# Antibody Fv mutants against an Oceanospirillales coiled coil domain-containing protein

The target is a coiled coil domain-containing protein from Oceanospirillales, or possibly one domain of it.

Target sequence: MSTLQDEIKRLKDSLKQERDELRLQLNLAKAEVRDEWEDLEKDWDKFVGKLQQAGKEAGQTGKEVSETAKKMGEELRSGYQRIKDRLK

Starting Fv, with heavy chain (HC) and light chain (LC) each numbered sequentially: VH: QVHLVQSGAEVKKPGASVKVSCKASGYIFGPSIFHWVRQAPGQRLEWMGWISPRLDIKRYSQKFQDRVTITRDTSASTAYMELSSLRSEDTAVYYCALLIEDEDGKFSEIWGQGTMVTVSS VL: DIVMTQSPDSLAVSLGERATINCKSSQNILDGKSKKDKLAWYQQKPGQPPKLLFYWASTRASGVPDRFSGSGSGTDFTLTISSLQAEDVAVYYCHQFYDENQTFGGGTKVEIK

Folding the sequences together gives this model.
Amino acid sequence: MSTLQDEIKRLKDSLKQERDELRLQLNLAKAEVRDEWEDLEKDWDKFVGKLQQAGKEAGQTGKEVSETAKKMGEELRSGYQRIKDRLK
Amino acid sequence: QVHLVQSGAEVKKPGASVKVSCKASGYIFGPSIFHWVRQAPGQRLEWMGWISPRLDIKRYSQKFQDRVTITRDTSASTAYMELSSLRSEDTAVYYCALLIEDEDGKFSEIWGQGTMVTVSS
Amino acid sequence: DIVMTQSPDSLAVSLGERATINCKSSQNILDGKSKKDKLAWYQQKPGQPPKLLFYWASTRASGVPDRFSGSGSGTDFTLTISSLQAEDVAVYYCHQFYDENQTFGGGTKVEIK
Repeated sequence: MSTLQDEIKRLKDSLKQERDELRLQLNLAKAEVRDEWEDLEKDWDKFVGKLQQAGKEAGQTGKEVSETAKKMGEELRSGYQRIKDRLK
Repeated sequence: QVHLVQSGAEVKKPGASVKVSCKASGYIFGPSIFHWVRQAPGQRLEWMGWISPRLDIKRYSQKFQDRVTITRDTSASTAYMELSSLRSEDTAVYYCALLIEDEDGKFSEIWGQGTMVTVSS
Repeated sequence: DIVMTQSPDSLAVSLGERATINCKSSQNILDGKSKKDKLAWYQQKPGQPPKLLFYWASTRASGVPDRFSGSGSGTDFTLTISSLQAEDVAVYYCHQFYDENQTFGGGTKVEIK
């Protein structure tokens, strides 16, 4: 039985690892996908900000912010997959 | 702290293949790349390719792309480089190197001891 | 391929004196988006693997003495040893990682005069 908070933490940790690996690739290679990456970096900042907001909110508002953060994380995962596909 | 140990020297005939291993000891913290570089006697360094072991993303030098295969075995903390259709010009020391990015975004790079591959008839 | 041309091919420098090594790329290797020159410097002593000295042209790798400095941008790069020590006798290579066909310079051998 996993709580929403546990699920979001695992999502954040997985996304951070993937982001850090991809960032190294893009820092070392020619930036063919750099414009999309910059948009994803903005989306990452928004996601982290939403996670911080979720940690400060309680009750129904906290649940709504947490669900929004989860959706943002899922969109980030899709974006990172697109970058990985183009780098392969 | 992390050390790379490469497989031993090899003598091969033209047309054969060679597979060099590069084993990392210790835990690799942070994002990382294994890359392979060779050096023929008295010559400059020559980049062959790299692999992101966690993403399994590979890049090969255009010169070698038809003959080189870079792989990894994460359970053994080992990277491999296989070069096929060997020629005498492939006689060189083959190095693996591990680039690691730390929490501050700074790079460190560790090199294996090198593997001499001699191609002769 | 991006050709990396080093000069001189060799130089002899008295202990404590300045050694200057130049590297020129055949095209601009400053990445416009990251604002980083995709250039590294390596030191290689006889019988040893290379050792990373600098990346992004001027960023010092861990454990590299302060007497070493990297400078330059675009197509022209310099590695300087402000006060040569005996342990600095080596071949020095520049290395571009701007494109997928990464290349090294021909090397500069530094010796004690």

All structures and changes in binding described here are computational predictions, and none has been checked by experiment.

## CDR-H3 and the light-chain loops

HC E101->M, in CDR-H3, is predicted to leave the stability of the complex about unchanged. The glutamate only grazes target D20, R23 and L24, whereas methionine packs against R23 and L24. HC W50 and L55 also reach target Q25, but HC I33 loses target L24, HC W50 loses target L28, and LC K38 nears the like-charged target R34. Gains and losses may cancel, and the starting design remains the best design so far.

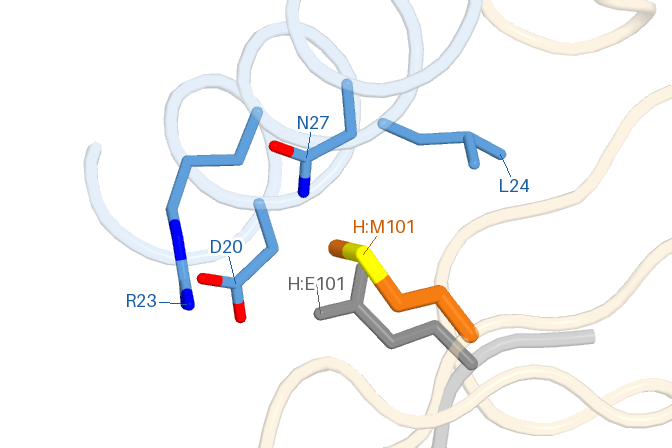
HC E101->M beside target D20, R23, L24 and N27, with the old side chain in gray, the new one in orange and target residues in blue. In every panel, a dashed line is a polar contact in that particular model; some don't hold up in repeat predictions, and the text doesn't count them.

LC K33->Y, in CDR-L1, is predicted to stabilize the complex. The lysine packs against target R34 and forms a salt bridge with target D35. Tyrosine gives up the salt bridge and keeps the packing. An aromatic ring may be a better neighbor for arginine than another positive charge, and exposed salt bridges often contribute little. This mutant becomes the best design so far, and LC Y33 is carried forward.

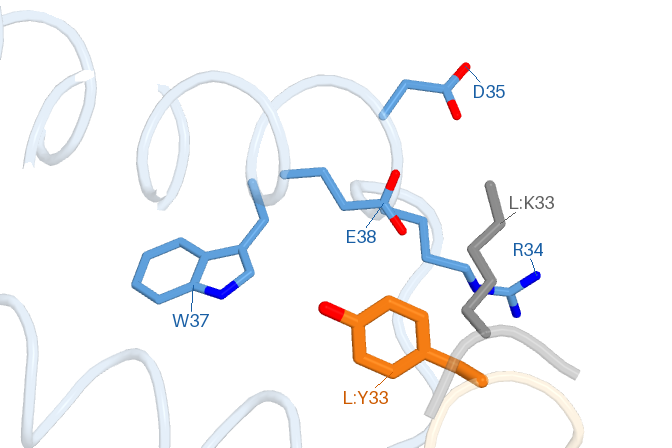
LC K33->Y with target R34, D35, W37 and E38.

At the same position, LC Y33->P is predicted to destabilize the complex. Both residues pack against target R34, so the contacts alone do not explain the difference. Proline offers no broad aromatic face and restricts the loop backbone, either of which could matter. Tyrosine is retained.

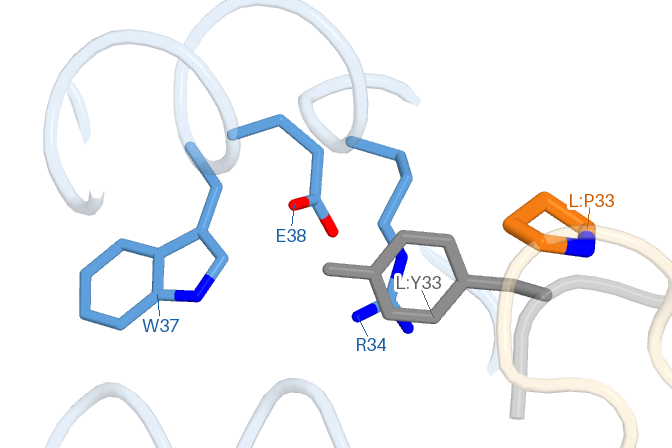
LC Y33->P with target R34, W37 and E38.

No appreciable change in stability is predicted for LC F97->Y, in CDR-L3. Either ring packs against target L28, and the added hydroxyl finds no hydrogen-bond partner on the target. The ring seems to be the part that serves this leucine, and phenylalanine stays.

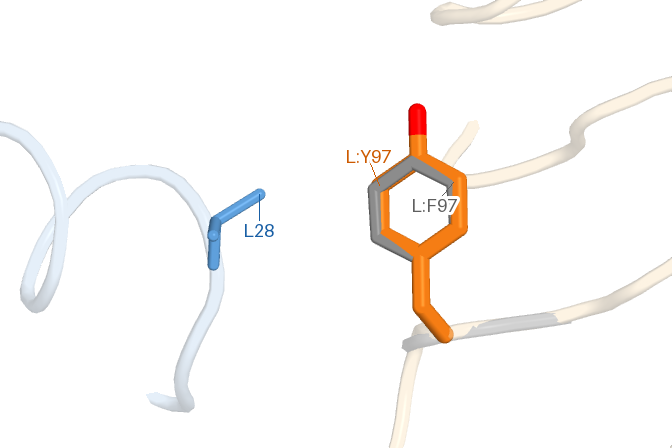
LC F97->Y next to target L28.

The neighboring mutation LC Y98->N is also predicted to be neutral. In the best design so far, the tyrosine makes only glancing contact with target K30, and the smaller asparagine does the same. There is probably little side-chain interaction to lose here. The mutation is not kept.

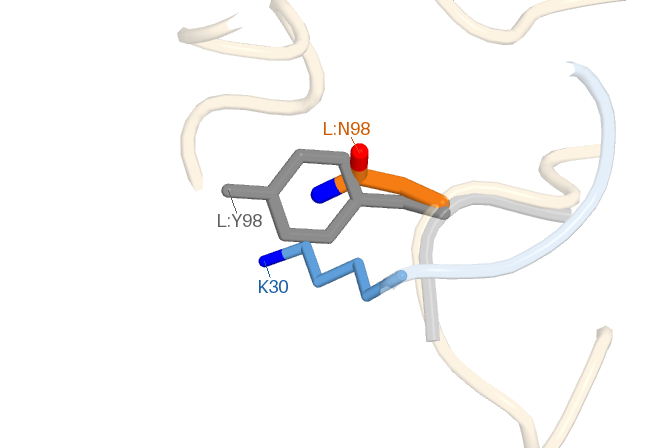
LC Y98->N next to target K30.

## CDR-H2 and CDR-L1

With HC D56->G, in CDR-H2, the predicted stability of the complex stays about the same. Aspartate lies just within reach of target K88, and glycine has no persistent contact with the target. Nearby, HC R54 gains packing on target Q17, while HC I57 trades target K88 for Q25. The acidic side chain appears dispensable, but removing it brings no advantage and it stays in place.

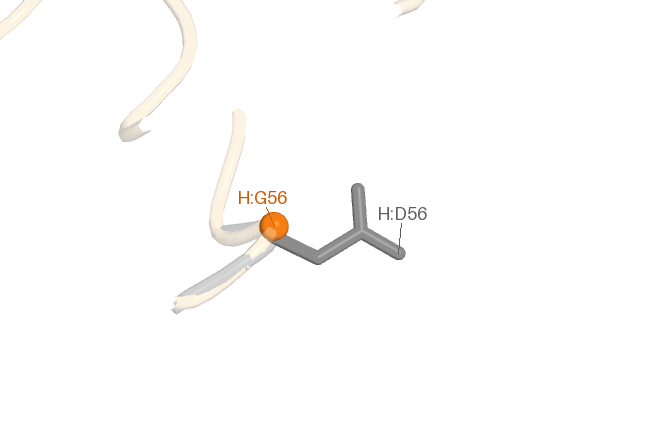
HC D56->G, with no target residue near enough to be shown.

LC Y33->M is predicted to destabilize the complex. Methionine still packs against target R34, as lysine, tyrosine and proline all do. Since tyrosine fares better than each of the other three, neither touching R34 nor lacking a positive charge seems sufficient. A plausible inference is that the flat ring suits the arginine, perhaps through a cation-π interaction. LC Y33 is again retained.

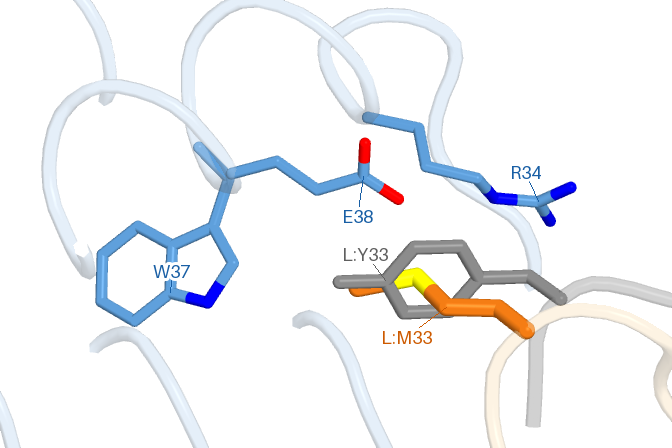
LC Y33->M with target R34, W37 and E38.

HC I57->Y, in CDR-H2, is predicted to destabilize the complex strongly. Isoleucine packs against L87 and K88 at the target's C-terminus. The tyrosine mutant cannot be placed reliably on the target, so its contacts are unknown. A long, rigid ring with a polar tip may fit poorly where a compact aliphatic group sits, and the mutation is discarded.

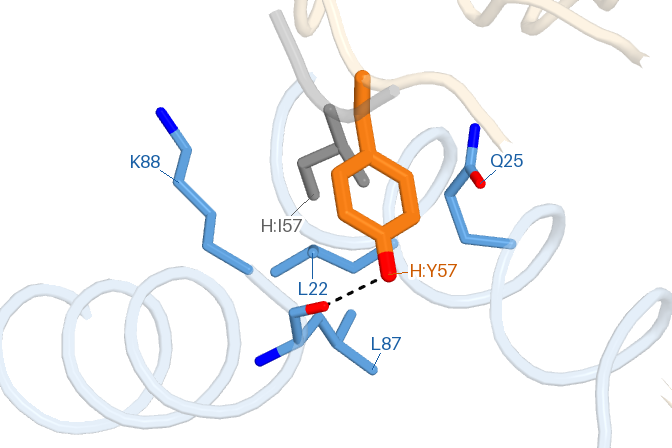
HC I57->Y with target L22, Q25, L87 and K88.

A large loss of stability is also predicted for HC I57->R. Arginine keeps the packing on target L87 and forms hydrogen bonds with target Q25 and the L87 backbone, while HC R59 gains one with the target K88 backbone. However, position 57 no longer packs on K88, and HC L55 loses target L22. The cost of placing a long, charged side chain near target K84 and K88 may outweigh the new hydrogen bonds. Isoleucine stays.

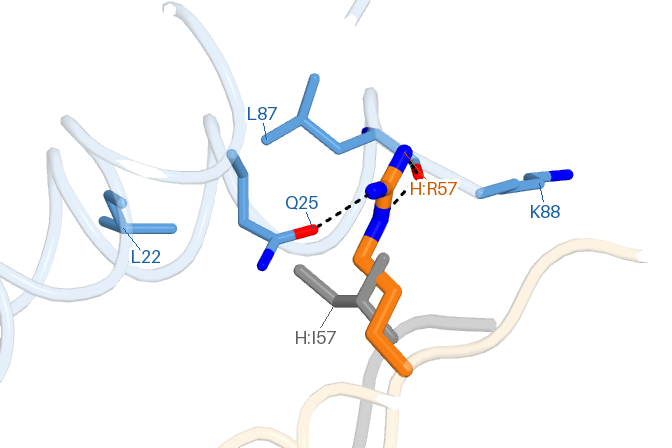
HC I57->R with target L22, Q25, L87 and K88.

HC I57->F is predicted to destabilize the complex as well, though less severely. Phenylalanine preserves the packing on target L87 and K88 and adds Q25, so lost contacts do not account for the result. Taken together, the three substitutions suggest that extra bulk is unfavorable here, and more so when it carries a polar or charged group. The best design so far keeps HC I57.

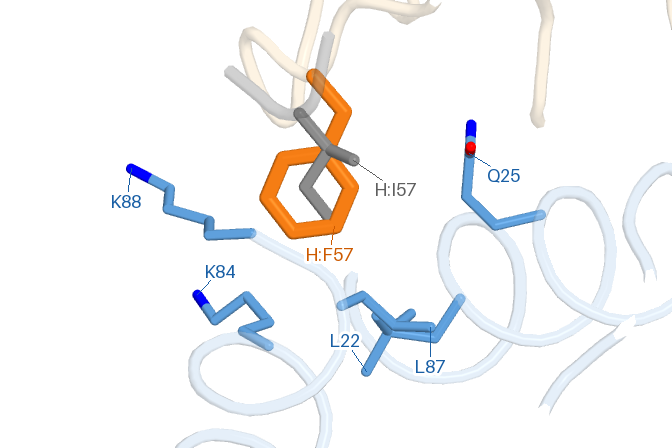
HC I57->F with target L22, Q25, K84, L87 and K88.

HC W50->M, at the base of CDR-H2, is predicted neither to stabilize nor to destabilize the complex appreciably. Tryptophan packs against target A29, whereas methionine packs against L28. HC I57 gains target Q25, but HC F107 loses target L28 and LC K38 loses a hydrogen bond to the target A29 backbone. A flexible hydrophobic residue can apparently stand in for the indole, with no net benefit, and tryptophan is kept.

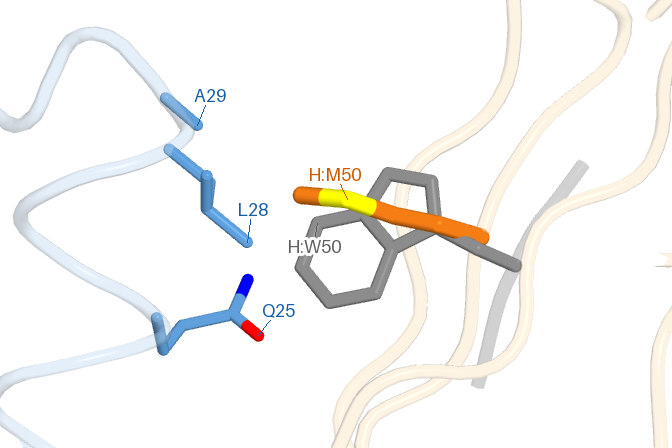
HC W50->M with target Q25, L28 and A29.

## CDR-L3 and the heavy-chain loops

For LC Y98->R, the complex is predicted to be about as stable as before. In place of the tyrosine's light touch on target K30, arginine brings a like charge close to that lysine. Both charged side chains are flexible and may ease the repulsion by turning toward solvent. As with asparagine, the position seems tolerant, and the mutation is not adopted.

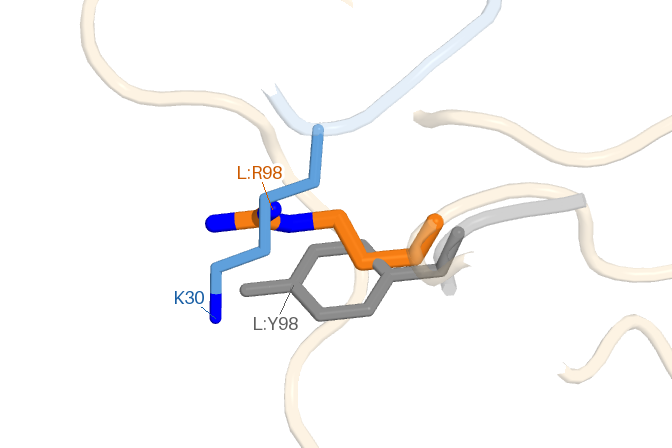
LC Y98->R next to target K30.

HC P31->R, in CDR-H1, is predicted to destabilize the complex greatly. Proline packs against target D20, E21 and L24. Arginine still packs on the acidic pair and forms a salt bridge with D20, but it loses L24 and approaches the positive charges of target K16 and R23. Farther away, HC L99 and F107 lose target L28 and LC K38 loses its hydrogen bond to the target A29 backbone, although LC E100 gains packing on target K30. Repulsion and poorer packing on the leucines probably outweigh the salt bridge, and proline is retained.

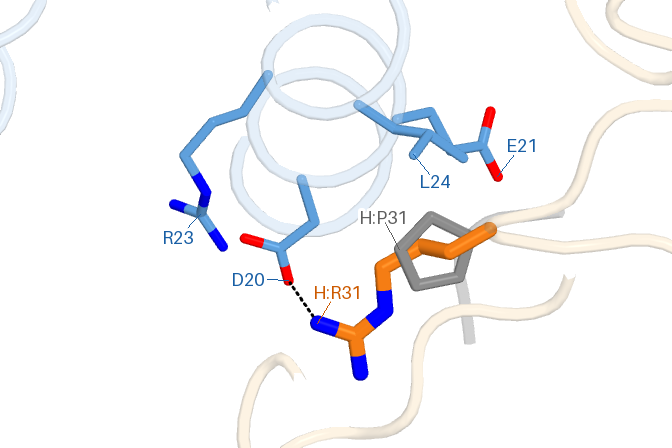
HC P31->R with target D20, E21, R23 and L24.

HC L55->S, in CDR-H2, is predicted to stabilize the complex. Leucine packs against target E21, L22 and K84, while serine only brushes Q25, so the benefit seems to be indirect. HC S52 now forms a hydrogen bond with target Q25, HC I57 packs on the same glutamine, and HC E101 forms a salt bridge with target R23. In exchange, HC R54 loses packing on target E21, and HC L99 and F107 lose target L28. The smaller side chain may let the loop settle around Q25. With HC S55 added to LC Y33, this mutant becomes the best design so far.

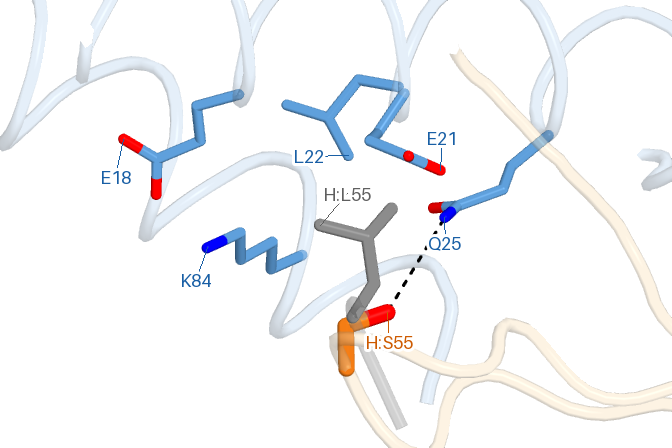
HC L55->S with target E18, E21, L22, Q25 and K84.

HC G105->D, in CDR-H3, has essentially no predicted effect on stability. Glycine makes no lasting contact with the target, and aspartate adds a salt bridge with target R23. That arginine already pairs with HC E101, so a further acidic partner may do little more than repay the cost of shedding its water. The mutation is not carried forward.

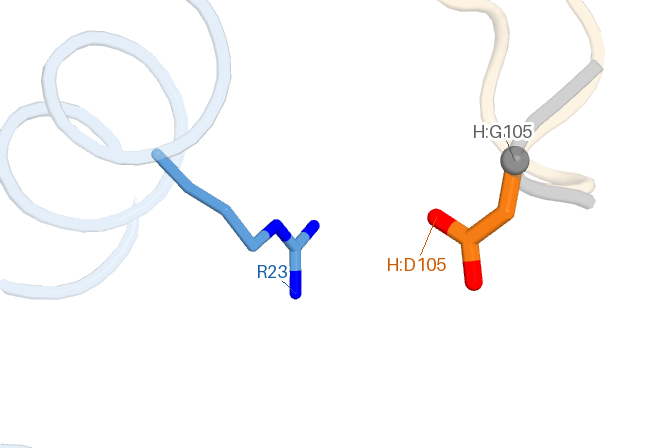
HC G105->D next to target R23.

HC I33->P, in CDR-H1, is predicted to destabilize the complex sharply. Isoleucine packs against target L24 and L28, and the proline mutant yields no dependable binding arrangement from which to read new contacts. Proline may both shorten the reach toward these leucines and distort the loop, since it is rigid and lacks a backbone NH. Isoleucine is kept.

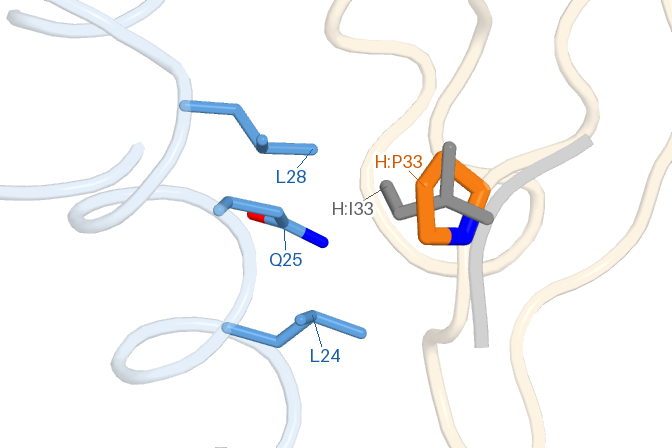
HC I33->P, overlaid on the earlier design's pose, with target L24, Q25 and L28.

## The assembled interface

The best design overall is LC K33->Y + HC L55->S. It is predicted to form a much more stable complex than the starting Fv, and its interface is modelled with moderate confidence.

Final sequences: VH: QVHLVQSGAEVKKPGASVKVSCKASGYIFGPSIFHWVRQAPGQRLEWMGWISPRSDIKRYSQKFQDRVTITRDTSASTAYMELSSLRSEDTAVYYCALLIEDEDGKFSEIWGQGTMVTVSS VL: DIVMTQSPDSLAVSLGERATINCKSSQNILDGYSKKDKLAWYQQKPGQPPKLLFYWASTRASGVPDRFSGSGSGTDFTLTISSLQAEDVAVYYCHQFYDENQTFGGGTKVEIK

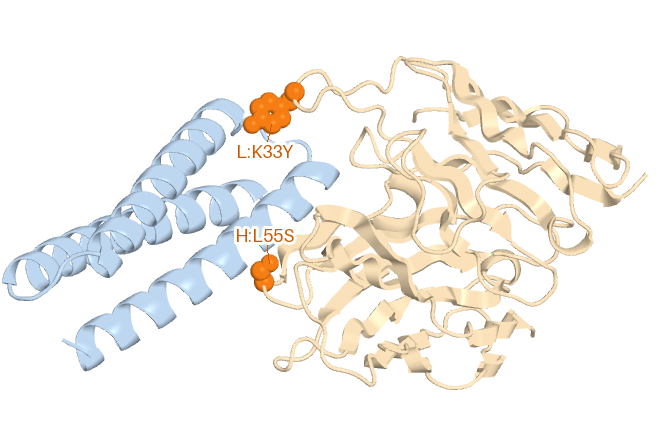
The whole final complex, with the target in pale blue, the Fv in pale orange and the side chains that differ from the start as orange spheres.

## What the target wants from a binder

The predictions favor nonpolar cover for target L24 and L28, which lie a helical turn apart. HC P31, I33 and F107 meet L24, while HC I33, HC W50 and LC F97 meet L28. Methionine is tolerated at HC 50 and tyrosine at LC 97, but arginine at HC 31 and proline at HC 33 are strongly disfavored.

Around target Q25 and the C-terminus, the predictions favor modest side chains: serine at HC 55, a hydrogen bond from HC S52 to Q25, and isoleucine at HC 57 against Q25, K84 and L87. Aromatic residues and arginine are best avoided at HC 57. At LC 33, tyrosine is the preferred partner for target R34, ahead of lysine, proline and methionine, and in the final model it also packs on target E38.

Polar contacts surround this packing. HC R54 and E101 form salt bridges with target E21 and R23, respectively, while HC R59, LC K38 and LC E100 form hydrogen bonds with the target backbone at L87, N27 and K30. The substitutions tried at HC 56, 101 and 105 and at LC 98 make little predicted difference. Overall, the predictions favor side chains whose size and shape fit their site, and give no reason to add a charge simply to gain a salt bridge or hydrogen bond.